Researcher: The target is phosphoglycolate phosphatase from Myxococcales: MGAMRPTVLLFDIDGTLVTTGGAGRRSMELAFQQLHGRPDACDSFKMSGMTDRAIVRKGLHAIGAEDSEAAIDALIAAYVAHLTQEVHRVDEQNYRVFPGMREAVREARSRAGFAVGLGTGNVREGARVKLERVSIYDQFDFGGFGCDNEDRVELIRCGAKAGAARLGLPMEECRVVIIGDTPKDVHAARGIGAECIGVGTGSYTPEVLMEAGATVAFPDFTHRDALAVLLGGR

The starting binder is a nanobody, numbered sequentially along its chain: QVQLVESGGGLVQSGDSLRLSCTASGRTSSFLFMGWYRQAPGKRRELVADIDIDGSTIYADSVKGRFTISRDNTKDTVYLQMNSLKPEDTAVYYCNAFSEDSPKAYWGKGTQVTVSS

A model of the two together, with the target as the first chain:
């Protein structure tokens, strides 16, 4: 092999890197209770794979409330404030990094030509709060976050460009890989021409993620081929 | 079971417009994604445009600014408005939909679009 292709990795958080034991959903419920008296605002739809701003907008629509940018900003701020407390109210057995992910991140960061970041619907501060609880936030030097764009395809594009810039290249010259647990992660990867490694650690099986168009999918990152695929092996 | 039925293809001149539509029939399902792929003779099937249930869109670079995808979730129908058509847009256009409930990806049989110069 003459040249190794520079690689940008974007990891999703919930259901991919960590489980928060329901802290995210609970904090969203508390925010809607605080500002609208409606902790049930998000009961009628799946939050999986949605950005924080999209969740809040859809919750406001569900309760018939105004979805101005100011109303959304206020709910996001309340959500983050509650999340900061709620992540510490979950027992360690229920708040953990998924098997194989610590090793995967560590191995990728050790490789020349790799940029390791986040590709997440979480707003930046929410991502920090969730990942600091398990001491891995510092492993990610950049990301696409929910505050960058409400649209997952576009936030993932932002993250990919940021990673490529850290490698000194345009993203079109990089191998870009999205690691995620939902069909929306797969969709976003397709939207930017990236590979997608699906993981069955969230609500969806590897088979479903393959049906949605993932490049490859594994039950979790302890699978013997997962690390090799991540690092560019076959 | 679920069938995707495309319509709106045809023969047009360069610069013309066409509107494709695709309706899912059979058992009602919630479709997370609906979209369009195309395949020209001797080439691989490629994504043209896709739209998720919440309105998030994807476009191939070659069609950005010329094509617009939209969907009507109450009718399980997806539309592709194709403006400023070029001969290189000539292909069979396939409707595609993904249901997370089945879970399954569905494909239509395709509709021919031919753009003459």
């Amino acid at each position: 092999m003459g040249a190794m292709r520079p690689t940008v990795l974007l990891f999703d958080i919930d259901g991919t890197l960590v489980t928060t034991g329901g802290a995210g959903r609970r904090s969203m419920e508390l925010a809607f209770q605080q500002l609208h008296g409606r902790p049930d605002a998000c009961d009628s739809f799946k939050m999986s794979g949605m950005t924080d701003r999209a969740i809040v907008r859809k919750g406001l629509h569900a309760i018939g409330a105004e979805d101005s940018e100011a109303a959304i900003d206020a709910l996001i701020a309340a959500y983050v404030a509650h999340l900061t407390q709620e992540v510490h109210r979950v027992d360690e057995q229920n708040y953990r990094v998924f098997p194989g992910m610590r090793e995967a991140v560590r191995e990728a960061r050790s490789r020349a030509g790799f940029a390791v970041g986040l590709g997440t619907g979480n707003v930046r501060e929410g991502a920090r709060v969730k990942l600091e609880r398990v001491s891995i936030y510092d492993q990610f030097d950049f990301g696409g976050f929910g505050c960058d764009n409400e649209d997952r395809v576009e936030l993932i594009r932002c993250g990919a460009k940021a990673g490529a810039a850290r490698l000194g290249l345009p993203m079109e010259e990089c191998r870009v890989v999205i690691i995620g647990d939902t069909p929306k992660d797969v969709h976003a990867a397709r939207g930017i021409g990236a590979e997608c490694i699906g993981v069955g650690t969230g609500s969806y099986t590897p088979e479903v993620l393959m049906e949605a168009g993932a490049t490859v999918a594994f039950p979790d990152f302890t699978h013997r081929d997962a690390l090799a695929v991540l690092l560019g092996g076959r | 079971q679920v069938q995707l039925v495309e319509s709106g293809g045809g023969l047009v001149q360069s610069g013309d417009s066409l509107r494709l539509s695709c309706t899912a029939s059979g058992r009602t399902s919630s479709f997370l994604f609906m979209g369009w792929y195309r395949q020209a003779p001797g080439k691989r099937r490629e994504l043209v445009a896709d739209i998720d249930i919440d309105g998030s869109t994807i476009y191939a670079d070659s069609v950005k600014g010329r094509f617009t995808i939209s969907r009507d979730n109450t009718k399980d129908t997806v539309y592709l408005q194709m403006n400023s058509l070029k001969p290189e847009d000539t292909a069979v256009y396939y409707c595609n939909a993904f249901s997370e409930d089945s879970p399954k990806a569905y494909w239509g049989k395709g509709t021919q679009v031919t753009v003459s110069s």

Modeller: All structures and effects on binding here are computed, not measured.

Researcher: Does A105H, in the binder's CDR3, improve affinity?

Modeller: Yes, predicted affinity improves, making this candidate the incumbent. Alanine hydrogen-bonds to target E211 through its own backbone, whereas histidine bonds to E211's backbone. That may anchor the loop better, although binder D50 and D52 lose salt bridges, so the contacts explain the gain only partly.

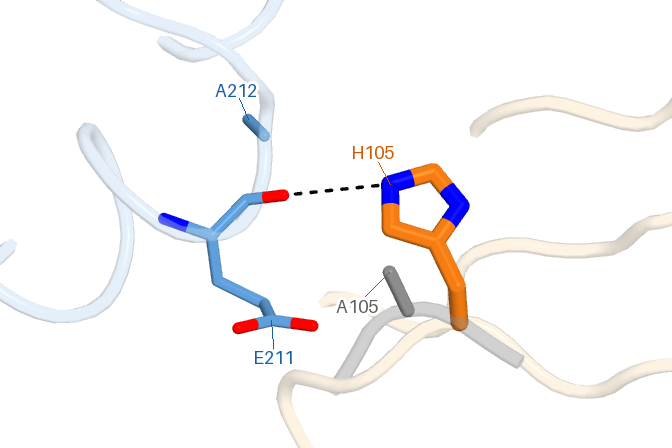
A105H beside target E211 and A212, with the old side chain gray, the new one orange and target residues blue. Dashes in these pictures mark polar contacts in a single prediction; the description keeps to bonds found in a majority of the models.

Researcher: Is a candidate combining S56D in CDR2 with the reversal H105A worse than the incumbent?

Modeller: Yes, its predicted binding is far worse. Serine's hydrogen bond to target D151 gives way to two neighbouring negative charges. Repulsion is plausible, but the helpful histidine goes too, so neither substitution takes sole blame.

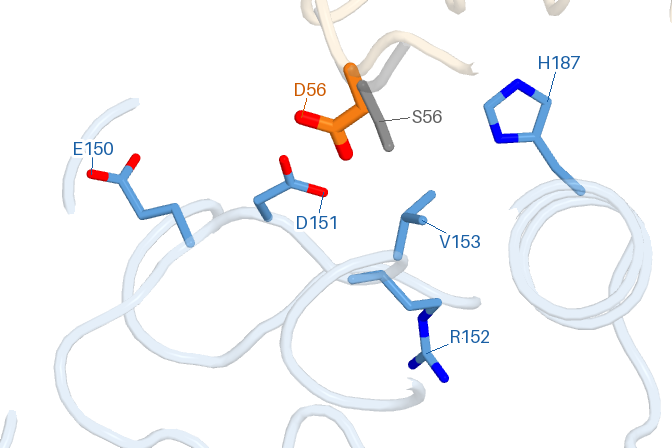
S56D near target D151, R152 and V153.

Researcher: Is complex formation favoured or disfavoured by F98E in CDR3?

Modeller: Strongly disfavoured in the prediction. Phenylalanine rests against target E211 and A212, and glutamate would replace that ring with a charge beside another acid. This is inference, since the candidate has no reliable bound structure.

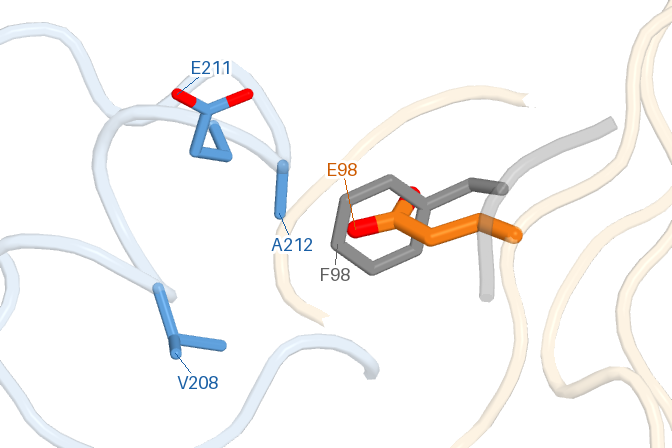
F98E near target V208, E211 and A212.

Researcher: Imagine the incumbent with only D52I, in CDR2. How would its affinity compare?

Modeller: Predicted affinity is lower. Aspartate touches target H187, while isoleucine touches both H187 and K184. Despite the added contact, an acid probably suits the neighbourhood of that lysine better than a hydrocarbon does.

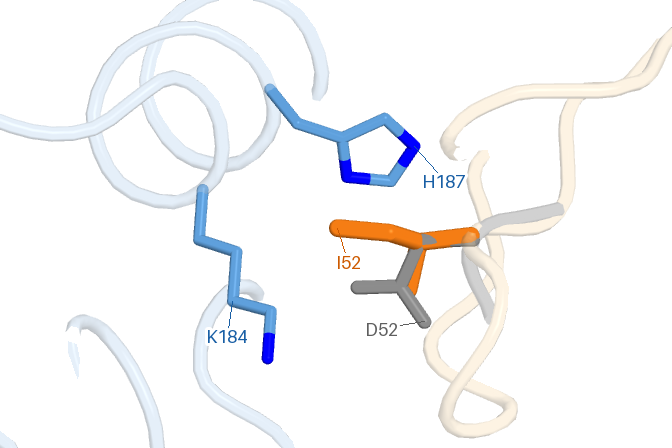
D52I beside target K184 and H187.

Researcher: Does pairing S56L in CDR2 with E100G in CDR3 improve affinity?

Modeller: No, computed affinity drops sharply, and the binder's placement is uncertain. Leucine cannot reproduce serine's side-chain hydrogen bond to target D151, and glycine removes the glutamate that bonds to and leans on target Y204. Either loss could matter.

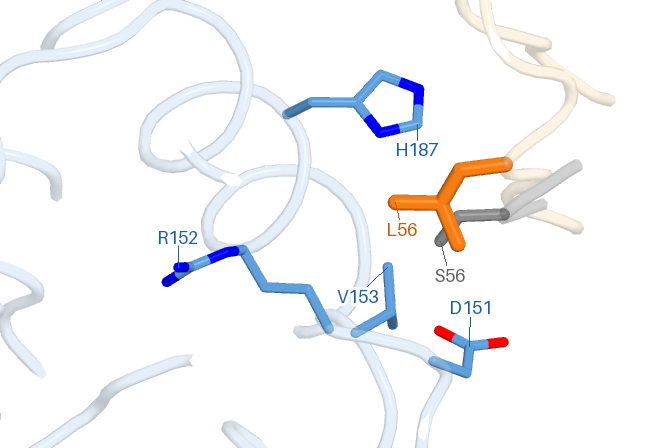
S56L near target D151, R152 and V153.

Researcher: Is the D54N candidate, altered in CDR2, worse at binding?

Modeller: Yes, it is predicted to be far worse. Aspartate lies against target M50 and forms a salt bridge with target K184, while asparagine only grazes them. The two side chains are similar in size, which points to the charge as important.

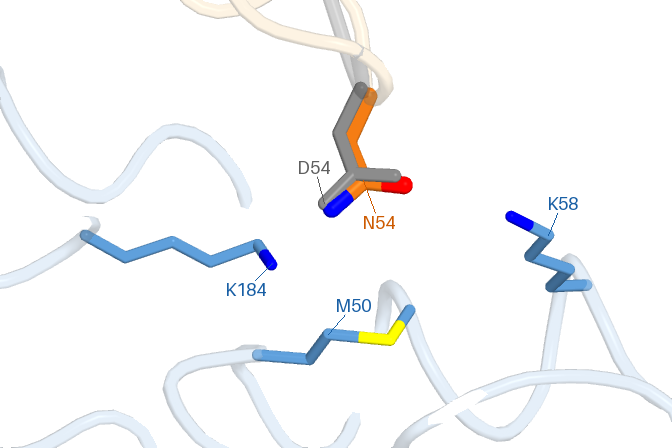
D54N among target M50, K58 and K184.

Researcher: Does S56P in CDR2 favour or disfavour the complex?

Modeller: The modelled complex is favoured, so P56 joins H105 in the incumbent. Proline trades the hydrogen bond to target D151 for packing against it, and binder D52 regains its salt bridge with target K184. Proline's restricted backbone may hold the loop in a suitable shape.

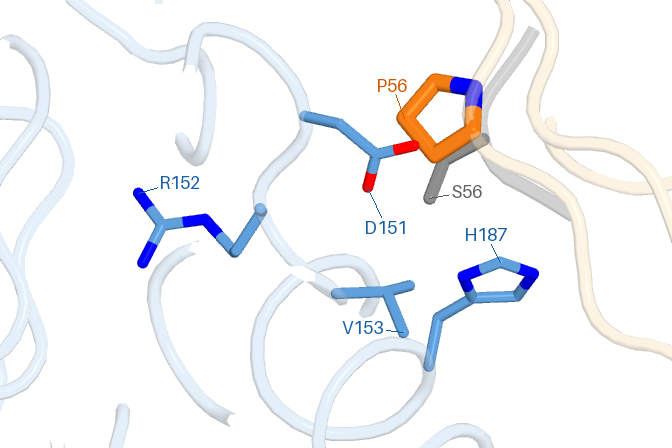
S56P near target D151, R152 and V153.

Researcher: Suppose that position then changes by P56D. How would affinity compare?

Modeller: It is predicted to be lower. Aspartate gains a hydrogen bond to the backbone of target R152, but again puts negative charge beside target D151. Repulsion, lost rigidity or both may outweigh the new bond.

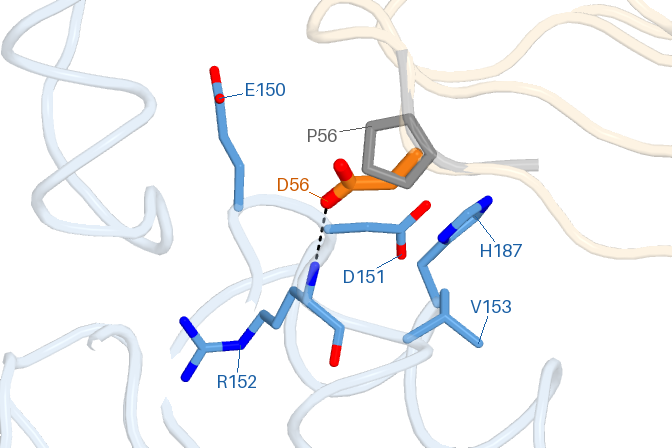
P56D near target E150, D151 and R152.

Researcher: Do F33W in CDR1 and D50N in CDR2 together improve affinity?

Modeller: No, predicted affinity falls steeply, with no trustworthy pose. In the incumbent, phenylalanine sits against target P183 and H187, and aspartate hydrogen-bonds to that same histidine. Tryptophan may crowd the site, or the lost charge may matter; this candidate cannot separate them.

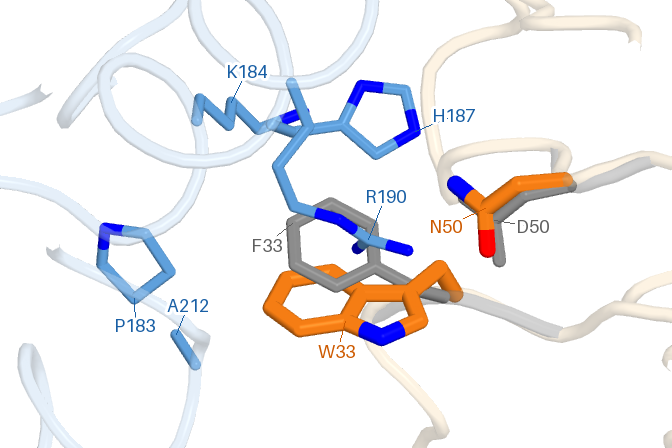
F33W and D50N laid onto the earlier design's pose, near target P183, H187 and R190.

Researcher: Is the K104R candidate, changed in CDR3, worse than the incumbent?

Modeller: No, their predicted binding is comparable, and lysine stays. Lysine rests on target E211, whereas arginine keeps the positive charge but scarcely reaches it. That packing seems to contribute little.

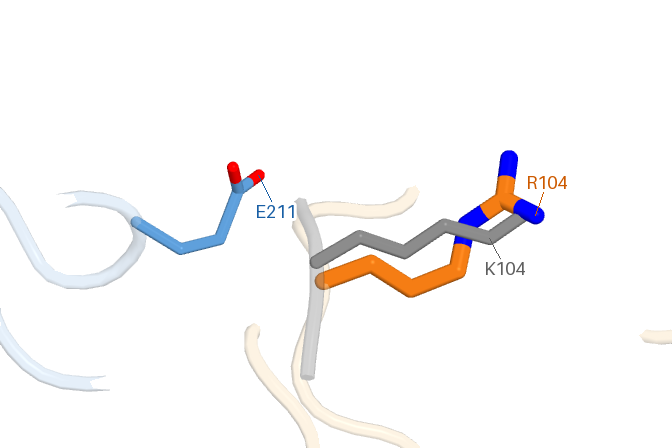
K104R beside target E211.

Researcher: Is complex formation favoured or disfavoured by T57A in CDR2 with K104P in CDR3?

Modeller: Favoured in the prediction, and both enter the incumbent. Binder position 57 hardly meets the target before or after, and proline touches target E211 as lysine does. Elsewhere, binder F33 and D52 gain packing against target K184, and binder D50 against target H187. The loops may settle better, but neither substitution can be credited alone.

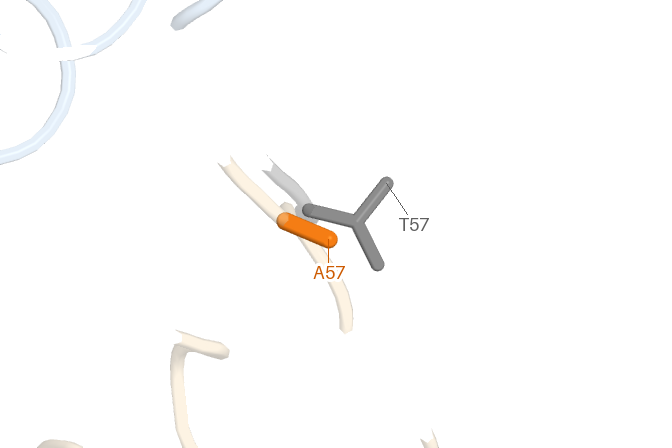
T57A, with no target residue close enough to be drawn.

Researcher: Imagine only F33H, in CDR1, added to this incumbent. How would affinity compare?

Modeller: Expected affinity is far lower. Phenylalanine now contacts target P183, K184 and H187. The histidine candidate cannot be placed confidently, but its smaller, more polar ring presumably suits this patch poorly.

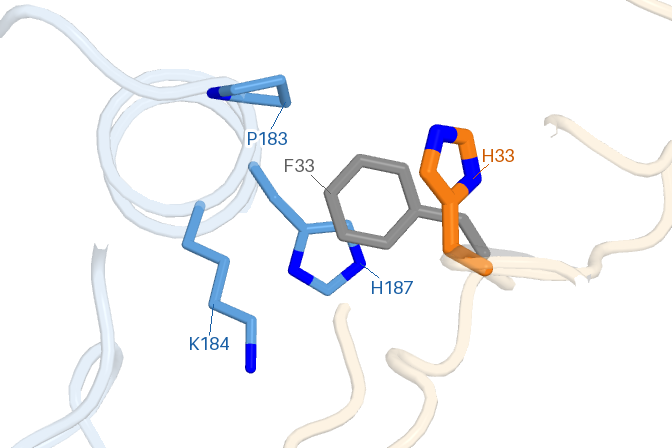
F33H laid onto the earlier design's pose, beside target P183, K184 and H187.

Researcher: Does L32R, next door in CDR1, improve affinity?

Modeller: No, computed affinity drops greatly, and no dependable complex emerges. Leucine makes a nonpolar contact with target P183. Arginine might spoil that while bringing positive charge near target K58 and K184.

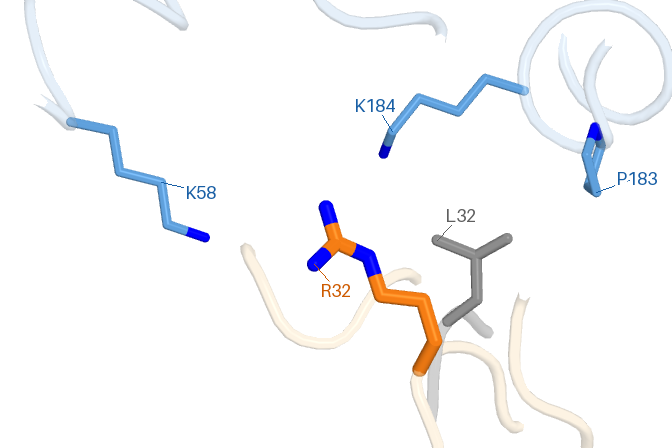
L32R near target K58, P183 and K184.

Researcher: Is the F33L candidate worse at binding than the incumbent?

Modeller: Yes, far worse in the prediction. Of phenylalanine's partners, leucine keeps only target H187. The binder shifts, and its framework Y37 loses a hydrogen bond to target R190. Alongside F33H, this suggests the position needs both phenylalanine's shape and its nonpolar character.

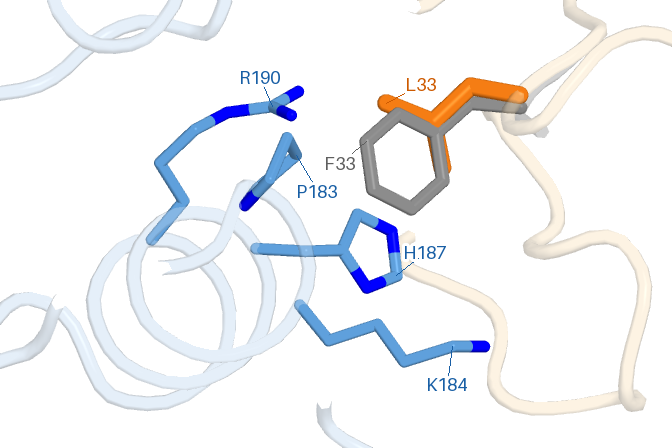
F33L among target P183, K184, H187 and R190.

Researcher: Does P104N in CDR3 favour or disfavour the complex?

Modeller: Neither; predicted binding is about the same, and proline stays. Asparagine largely loses touch with target E211, while binder P103 picks up contacts with target V208 and E211, perhaps compensating. Proline therefore seems dispensable at 104.

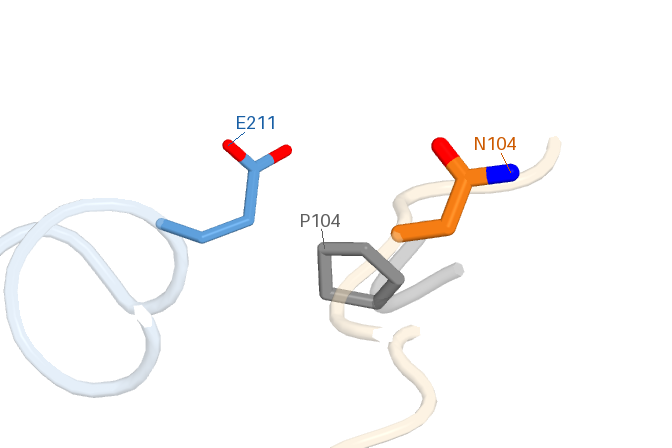
P104N beside target E211.

Researcher: Picture the incumbent with P56V and I58R, both in CDR2. How would affinity compare?

Modeller: Modelled affinity is much lower, and the binding geometry is unresolved. Proline no longer lies against target D151, and arginine replaces an isoleucine nestled against target H187, R190 and G191. Repulsion from that target arginine is plausible, but so is a looser loop.

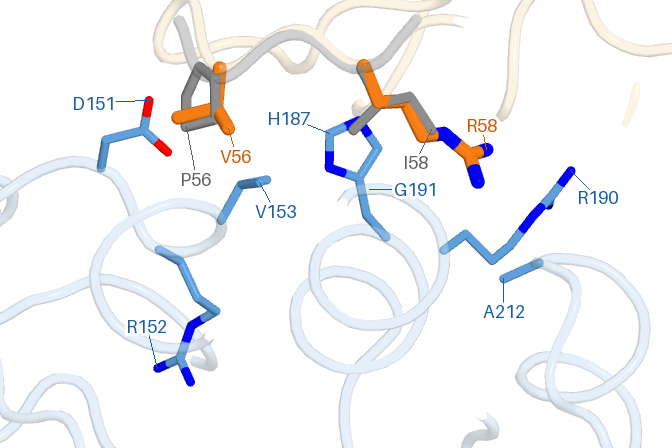
I58R and P56V near target D151, H187, R190 and G191.

Researcher: Do D54Y and P56H, both in CDR2, improve affinity?

Modeller: No, predicted affinity drops heavily, without a credible pose. Tyrosine cannot make aspartate's salt bridges to target K58 and K184, and histidine replaces the proline beside target D151. The result agrees with D54N, though either substitution could contribute.

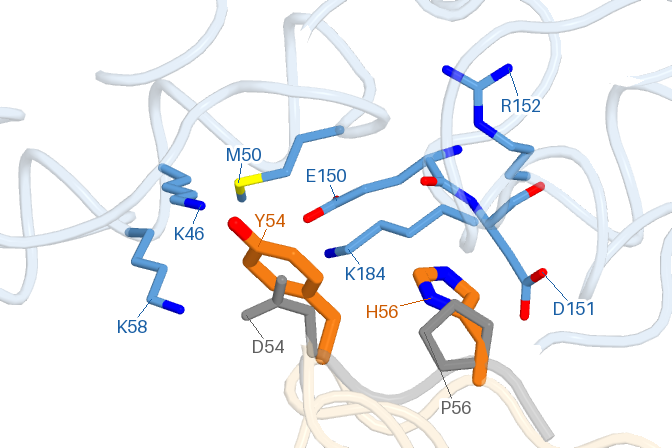
D54Y and P56H laid onto the earlier design's pose, near target M50, K58, D151 and K184.

Researcher: Which design is best overall?

Modeller: The one carrying S56P, T57A, K104P and A105H, predicted to bind far better than the start, with a confidently modelled interface: QVQLVESGGGLVQSGDSLRLSCTASGRTSSFLFMGWYRQAPGKRRELVADIDIDGPAIYADSVKGRFTISRDNTKDTVYLQMNSLKPEDTAVYYCNAFSEDSPPHYWGKGTQVTVSS

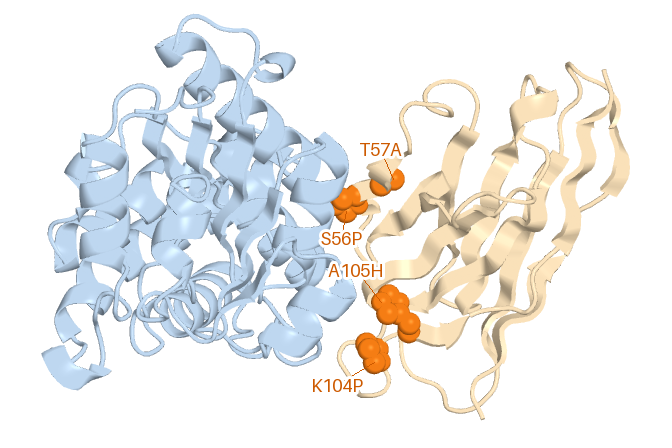
The final complex, with the target pale blue, the binder pale orange and side chains that differ from the start as orange spheres.

Researcher: What does this target want from a binder?

Modeller: The predictions favour nonpolar packing around target P183 and H187, supplied by binder L32, F33, F98 and I58, though the evidence for I58 is less direct. They also favour acids at binder 52 and 54, facing target K184 and, for D54, target K58. Binder Y37 and E100 add hydrogen bonds to target R190 and Y204, whose separate value is untested.

In the binder, proline is preferred at 56 and histidine at 105, while 104 tolerates several side chains. Alanine at 57 is supported only as part of a pair. The predictions argue against an acid beside target D151, arginine at binder 32, glutamate at binder 98, a smaller or more polar replacement for binder F33, and removing either acid that faces target K184.